# Substitutions in a nanobody modelled against VirB1

Target, type IV secretion system protein VirB1 from Syntrophorhabdus: MIPLILLSGIIGFSSLYGTCGPEVHPATTQAIVEVESSGNPLAIHDNDTGASYTPSTRSQAVEIATRLLARRHSIDIGLMQINSWHLRKRRIDCDSLFDPCFNIKTGTEILAAFYRTHRQKNPSDPPDLTLLKSLSSYNTGTPYNGTRYVTKILKKARTTQYIPTIKKARLVSTRMIPCSPQNAITYYRKEKVK

Starting nanobody: QVQLQESGGGLVQAGDSLRLSCTTSGSISSIYGMGWFRQAPGEEREFGASITSGGITNYADSVKGRFTISRDNAKNTVYLQMNSLKAEDTAVYYCAANAPGKKSLREVVNYWGQGTQVTVSS

The predicted pose of the binder on its target:
């Protein structure tokens, strides 16, 4: 049985996805948050050592992240597990990434930036393929090496109930959600082989 | 866009040492980990060693204690010092790099070099 606290944490942040990360469909953001942190806004993962940290307070989280960054470790921070490379590139203080709304804003902006880059490079790609390349890039830095991650995201997105407002869904032509998860995986696998 | 160029391969005798170098060019900010894979004739390409930008190293069991990886960030170059070479170390050695992200070089390679032949005779 999943602890009630974990369920409440996941549910408690879902109201922020549309507000804090408007460029990404809430079902996609929910799936990323579940895969990346299980809804824990204080989660830290150290890519150099493989260690994971789940501190009890934001002050403790900032202390751990600051120490690891001073040692030049690659770490992932918060709800969407924002990699430390993006902190340096965007000149973001690591403390701010423990705020749920700012973390969602930052993570969805990173994903949207990959999406725009891939659409620019391959304007004839279907939107679903562009999204899969963007999700791969979010996790691996490149559009082709994230098959397992992309599969996890799509599985989680399929289990999330979302009732979109038809007016809003039709008005947002660039929102990122697969039209057909199986077809999107087929496109991604074919493109990866080339 | 990243380009990797290996050098230092060649023919040596068992017990000898050899040092491989790999220099990166292009979008250097797109690189996190660097390292070496190798492919013996008829075998799949296998992990050898890696080093992160922070200096954390990882080695395959088959080369631990004999191979040392190091990195000169100022020259954008990674080195593989190979000591006590064995005939089994005969392979094409590929420089490899991955992009900044959530995976180690052992898990994901984003950029490959052309390879350099290392041949160890008895």
């Amino acid at each position: 049985m999943i602890p009630l606290i974990l369920l409440s944490g996941i549910i408690g942040f879902s109201s922020l996805y549309g507000t804090c990360g408007p460029e990404v469909h809430p079902a996609t953001t929910q799936a990323i948050v579940e895969v990346e942190s299980s809804g824990n806004p204080l989660a830290i993962h150290d890519n150099d050592t493989g260690a994971s940290y789940t501190p009890s307070t934001r002050s403790q989280a900032v202390e751990i992240a600051t120490r690891l960054l001073a040692r030049r470790h690659s770490i992932d921070i918060g709800l969407m597990q924002i990699n430390s490379w993006h902190l340096r590139k965007r000149r973001i203080d690591c403390d701010s990434l423990f705020d749920p709304c700012f973390n969602i804003k930052t993570g969805t902006e990173i994903l949207a930036a990959f999406y725009r880059t891939h659409r620019q490079k391959n304007p004839s790609d279907p939107p679903d393929l562009t999204l899969l390349k963007s999700l791969s890039s979010y996790n691996t830095g490149t559009p082709y090496n994230g098959t397992r991650y992309v599969t996890k995201i799509l599985k989680k997105a399929r289990t999330t109930q979302y009732i979109p407002t038809i007016k809003k869904a039709r008005l947002v032509s660039t929102r990122m959600i697969p039209c057909s998860p199986q077809n999107a995986i087929t496109y991604y696998r074919k493109e990866k082989v080339k | 866009q990243v380009q990797l160029q290996e050098s230092g391969g060649g023919l040596v005798q068992a017990g000898d040492s050899l040092r491989l170098s790999c220099t990166t060019s292009g979008s250097i900010s797109s690189i996190y980990g660097m390292g070496w894979f190798r492919q013996a004739p008829g075998e799949e390409r296998e992990f050898g060693a890696s080093i992160t930008s922070g200096g954390i190293t990882n080695y395959a069991d088959s080369v631990k204690g004999r191979f040392t990886i190091s990195r000169d960030n100022a020259k954008n170059t990674v080195y593989l010092q190979m000591n006590s070479l064995k005939a089994e170390d005969t392979a094409v050695y590929y420089c490899a790099a991955n992009a900044p992200g959530k995976k180690s070089l052992r898990e994901v390679v984003n950029y490959w070099g052309q390879g350099t032949q290392v041949t160890v005779s008895s």

The site spanned target helices (E36, W85, T140), a strand (D76) and loops (D48, S74, T142). The nanobody's CDR1 and CDR2 met D48, while CDR3 reached E36, W85 and T140. Numbering is sequential along each chain. All structures and effects of sequence changes were computed, not measured. Each trial was compared with the baseline, the best design up to that point.

## Trial 1: N110G

The N110G substitution was predicted to reduce affinity. N110 in CDR3 had rested against target T142. Glycine removed that side chain and may have loosened the loop; the variant could not be placed reliably.

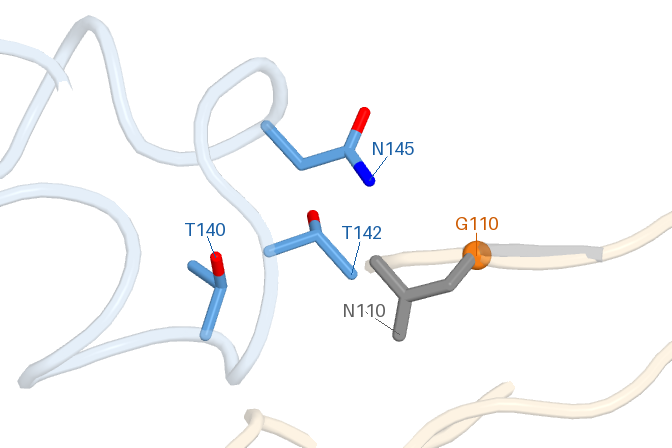
N110G overlaid on the earlier pose near target T140, T142 and N145, with the old side chain gray, the new orange and target residues blue. Only one of the repeated predictions is pictured each time, with dashes for its possible hydrogen bonds; the text goes by what most predictions agree on, which may be fewer bonds.

## Trial 2: K102L and N110D

Predicted binding by this variant trailed the baseline badly, with no dependable pose. K102 in CDR3 had formed a salt bridge with target E36 and lain against D76. Leucine cannot pair with these acids, but N110D, beside target T142, may also have contributed.

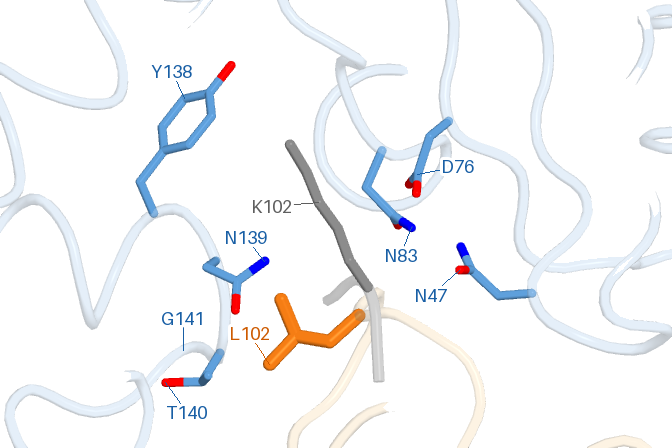
K102L near target D76, N83 and N139.

## Trial 3: T52D

The modelled interface for T52D was much worse than the baseline's. T52 in CDR2 had grazed target D48. The variant's pose was uncertain, but repulsion between two neighboring carboxylates was a plausible cause.

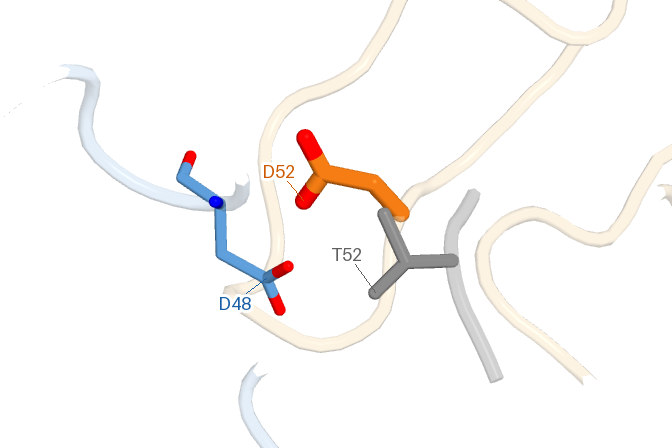
T52D beside target D48.

## Trial 4: Y32F and G101K

Together, Y32F and G101K sharply lowered predicted affinity and left the pose unresolved. Y32 in CDR1 had hydrogen-bonded to target D48, while G101 in CDR3 lay near target N47, S74, N83 and N139. Either the missing hydroxyl or crowding by lysine could have been responsible.

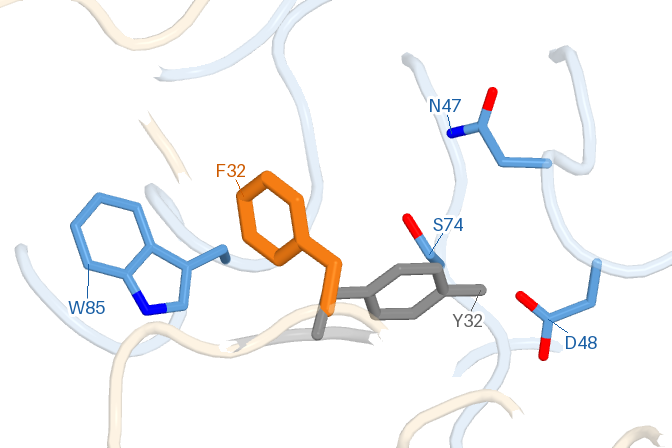
Y32F overlaid on the earlier pose near target N47, D48, S74 and W85.

## Trial 5: T52S and N110D

With T52S and N110D, the nanobody was expected to grip the target less well, and no clear pose emerged. Serine removed a methyl group near target D48, and aspartate added charge near target T142. Their effects could not be separated.

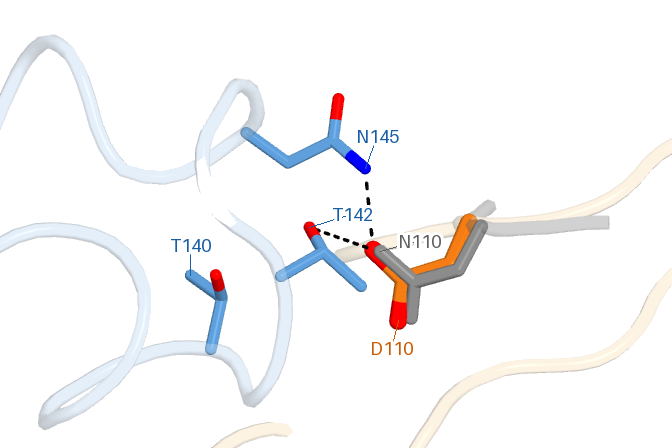
N110D near target T140, T142 and N145.

## Trial 6: V109R

The V109R substitution was predicted to reduce affinity greatly. V109 in CDR3 had only brushed target N145, and the variant had no reliable placement. So light a contact did not explain the loss.

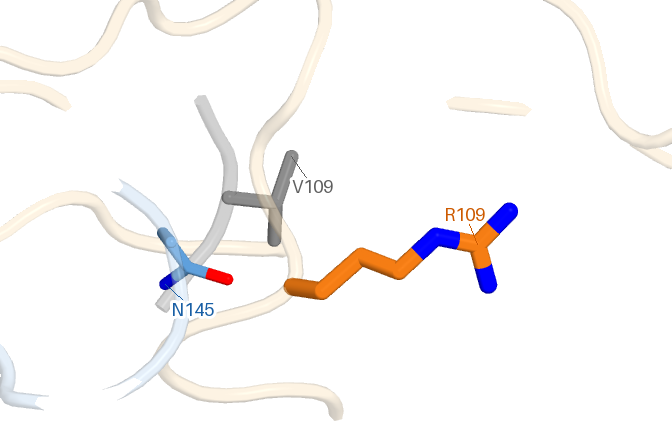
V109R overlaid on the earlier pose beside target N145.

## Trial 7: N110Q and Y111I

Predicted binding by this variant fell short of the baseline, and its pose was uncertain. Glutamine lengthened the amide side chain that had met target T142. Nanobody Y111 had made no consistent target contact, so any effect of replacing it may have been indirect.

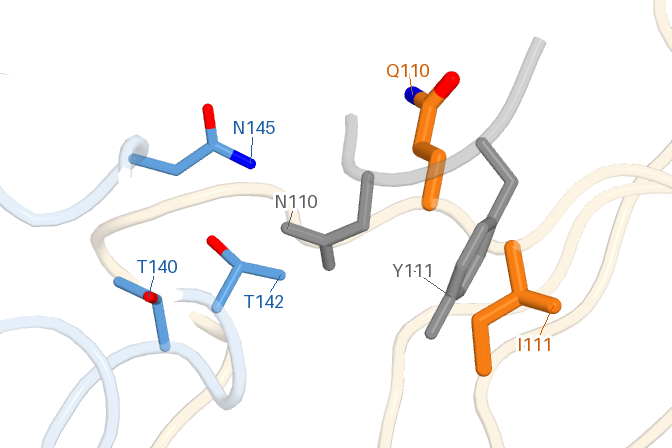
N110Q and Y111I with target T140, T142 and N145.

## Trial 8: P100A

The modelled interface for P100A was better than the baseline's. P100 in CDR3 had packed against target W85, which alanine only grazed. However, nanobody S30 now met W85, and the backbone of nanobody G101 gained a hydrogen bond to target S74. Removing proline's constraint may have let the loop settle. P100A was carried forward.

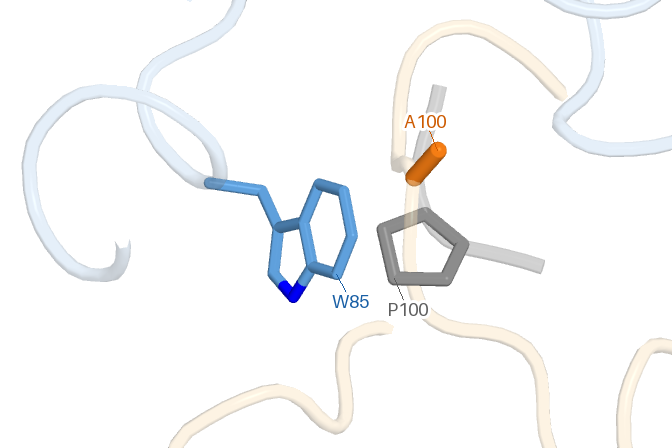
P100A beside target W85.

## Trial 9: T52R and S53E

Against the new baseline, T52R with S53E lowered predicted affinity steeply, leaving no trustworthy pose. In CDR2, T52 had hydrogen-bonded to target D48, and S53 to the backbone of target R72. Although the new charges nominally complemented those residues, the longer side chains may not have fitted.

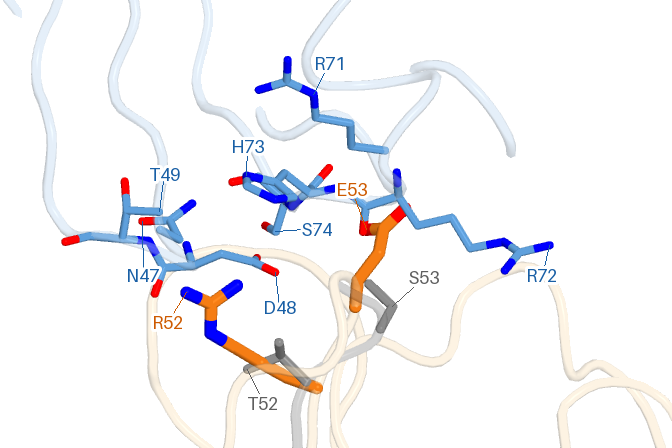
T52R and S53E overlaid on the earlier pose near target D48, T49, R71 and R72.

## Trial 10: K102L

With K102L alone, the nanobody was expected to hold the target far more weakly. Lysine had paired with target E36, packed against D76 and N83, and hydrogen-bonded to the Q81 backbone. Leucine yielded no settled pose, suggesting that it gave up these polar bonds without compensation.

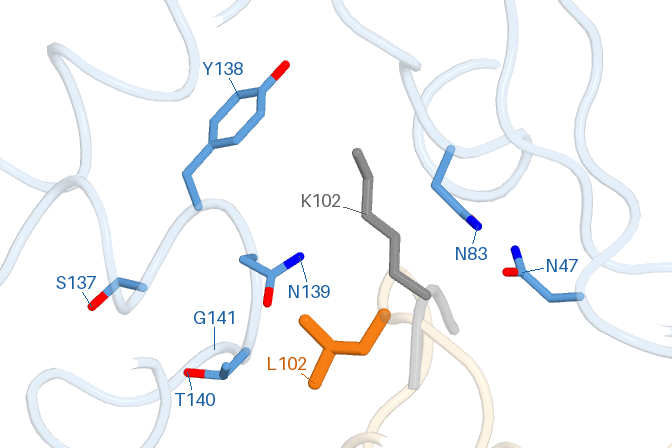
K102L near target N83, Y138, N139 and T140.

## Trial 11: N110Q

The N110Q substitution was predicted to be roughly neutral and was not retained. Asparagine had lightly touched target T140, G141 and T142. Glutamine hydrogen-bonded to the G141 backbone and leaned on T142, so either amide appeared to suit this position.

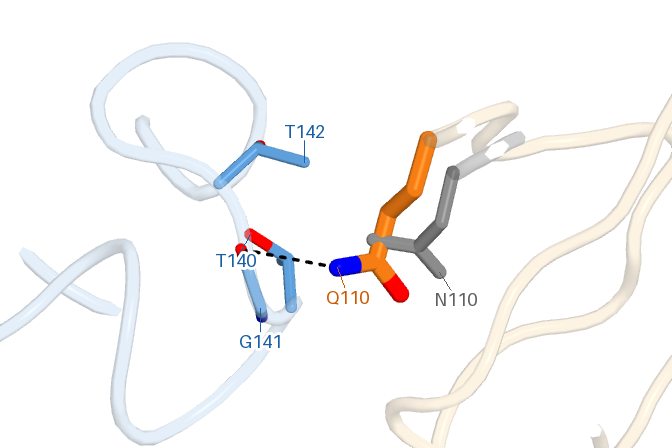
N110Q beside target T140, G141 and T142.

## Trial 12: G101N and K102N

Predicted binding by this variant lagged far behind the baseline, and its placement was unclear. The G101 backbone had hydrogen-bonded to target N47 and S74, an arrangement that a side chain might disturb. K102N also removed the charge facing target E36, so neither substitution could be singled out.

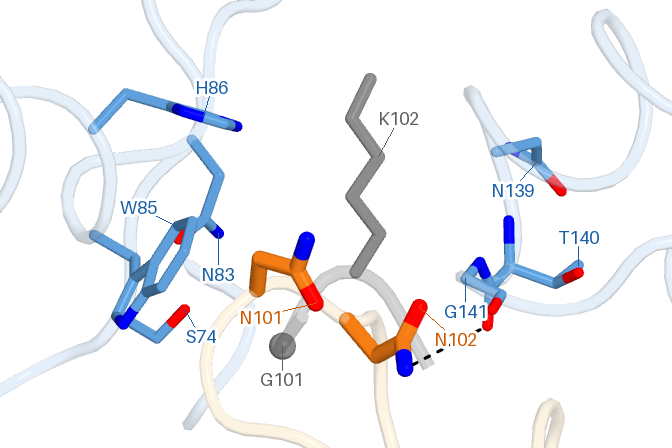
G101N and K102N near target S74, N83, W85 and N139.

## Trial 13: K102Y

The modelled interface for K102Y was worse than the baseline's. The pose shifted: tyrosine lay along target residues Y138 to G141 instead of pairing with E36, and nanobody K103 formed a salt bridge with target D76. Nanobody S30, S53 and G101 lost their respective links to target W85, R72 and N47, which may have outweighed the gains.

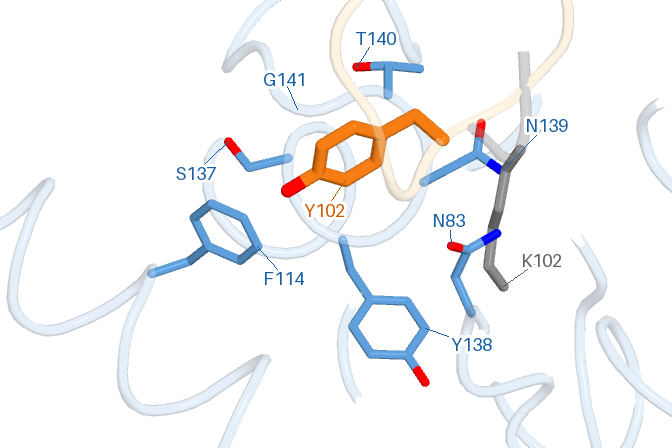
K102Y near target F114, Y138, N139, T140 and G141.

## Trial 14: I56P and V108P

I56P with V108P lowered predicted affinity severely and gave no convincing pose. I56 in CDR2 had packed against target D48, and V108 in CDR3 against target T140 and N145. Either proline could have disrupted that packing or distorted its loop.

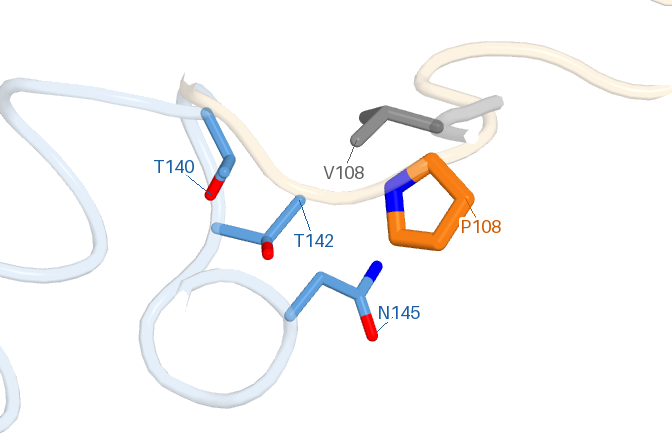
V108P overlaid on the earlier pose near target T140, T142 and N145.

## Trial 15: G54A and K102Y

With G54A and K102Y, the nanobody was expected to grip the target far better. In CDR2, G54 had made a backbone hydrogen bond to target D48; alanine instead packed against target R72, and nanobody I56 reached target H73. The pose shifted, sacrificing the same three contacts as in trial 13. Y102 now lay against target F114 as well as Y138 to G141, and its backbone hydrogen-bonded to target N47. Nanobody K103 took over the charge pairing with both E36 and D76 of the target.

Because K102Y alone had fared worse, G54A made the difference in this background, perhaps by stabilizing the shifted pose. G54A was not tested alone. Both substitutions were carried forward.

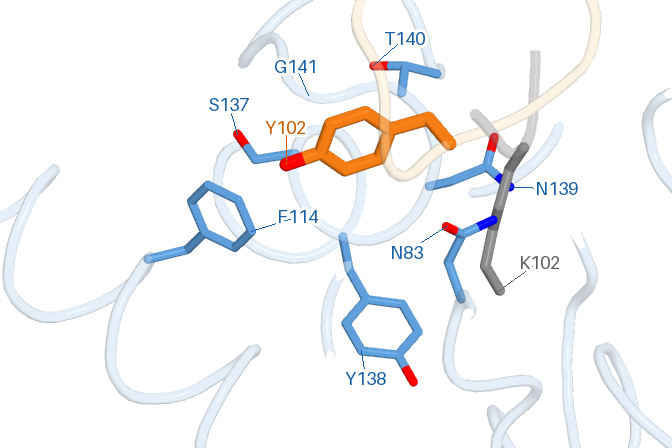
K102Y among target N83, F114, Y138, N139, T140 and G141.

## Trial 16: Y102F

The Y102F substitution was predicted to leave affinity about unchanged, and tyrosine was kept. Phenylalanine preserved the packing on target F114 and Y138 to G141, though not the backbone hydrogen bond to N47. The ring therefore appeared to matter more than its hydroxyl.

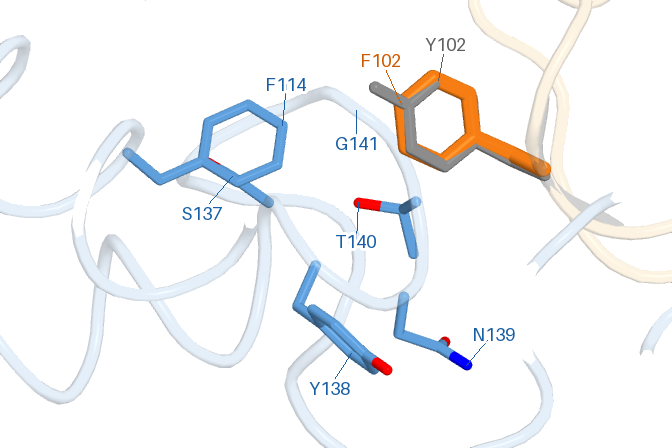
Y102F against target F114, Y138, N139, T140 and G141.

## What the target favors

The best design combined G54A, P100A and K102Y. It had a confidently modelled interface and was predicted to bind far better than the starting nanobody.

Final nanobody: QVQLQESGGGLVQAGDSLRLSCTTSGSISSIYGMGWFRQAPGEEREFGASITSAGITNYADSVKGRFTISRDNAKNTVYLQMNSLKAEDTAVYYCAANAAGYKSLREVVNYWGQGTQVTVSS

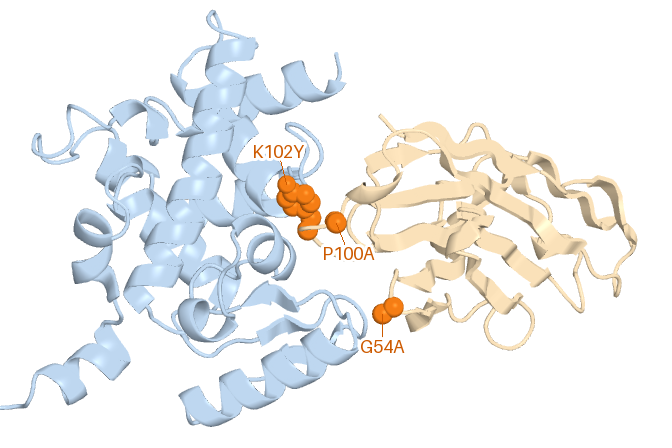
The final complex, with the target pale blue, the nanobody pale orange and the changed side chains as orange spheres.

The predictions favored an aromatic ring at nanobody position 102, against target F114 and Y138 to G141, provided that alanine at 54 met target R72. Every confident pose kept a lysine paired with the acidic E36/D76 patch, a role finally filled by K103. Alanine was preferred to proline at 100, beside target W85. Nanobody Y32 and T52 supplied hydrogen bonds to target D48, I56 and V108 supplied packing, and either amide served at 110.

The predictions disfavored aspartate at 52, leucine in place of K102, arginine at 109 and glycine at 110. Larger residues at 101, long charged residues at 52 and 53, and prolines at 56 and 108 also fared poorly, but were tested only in paired substitutions.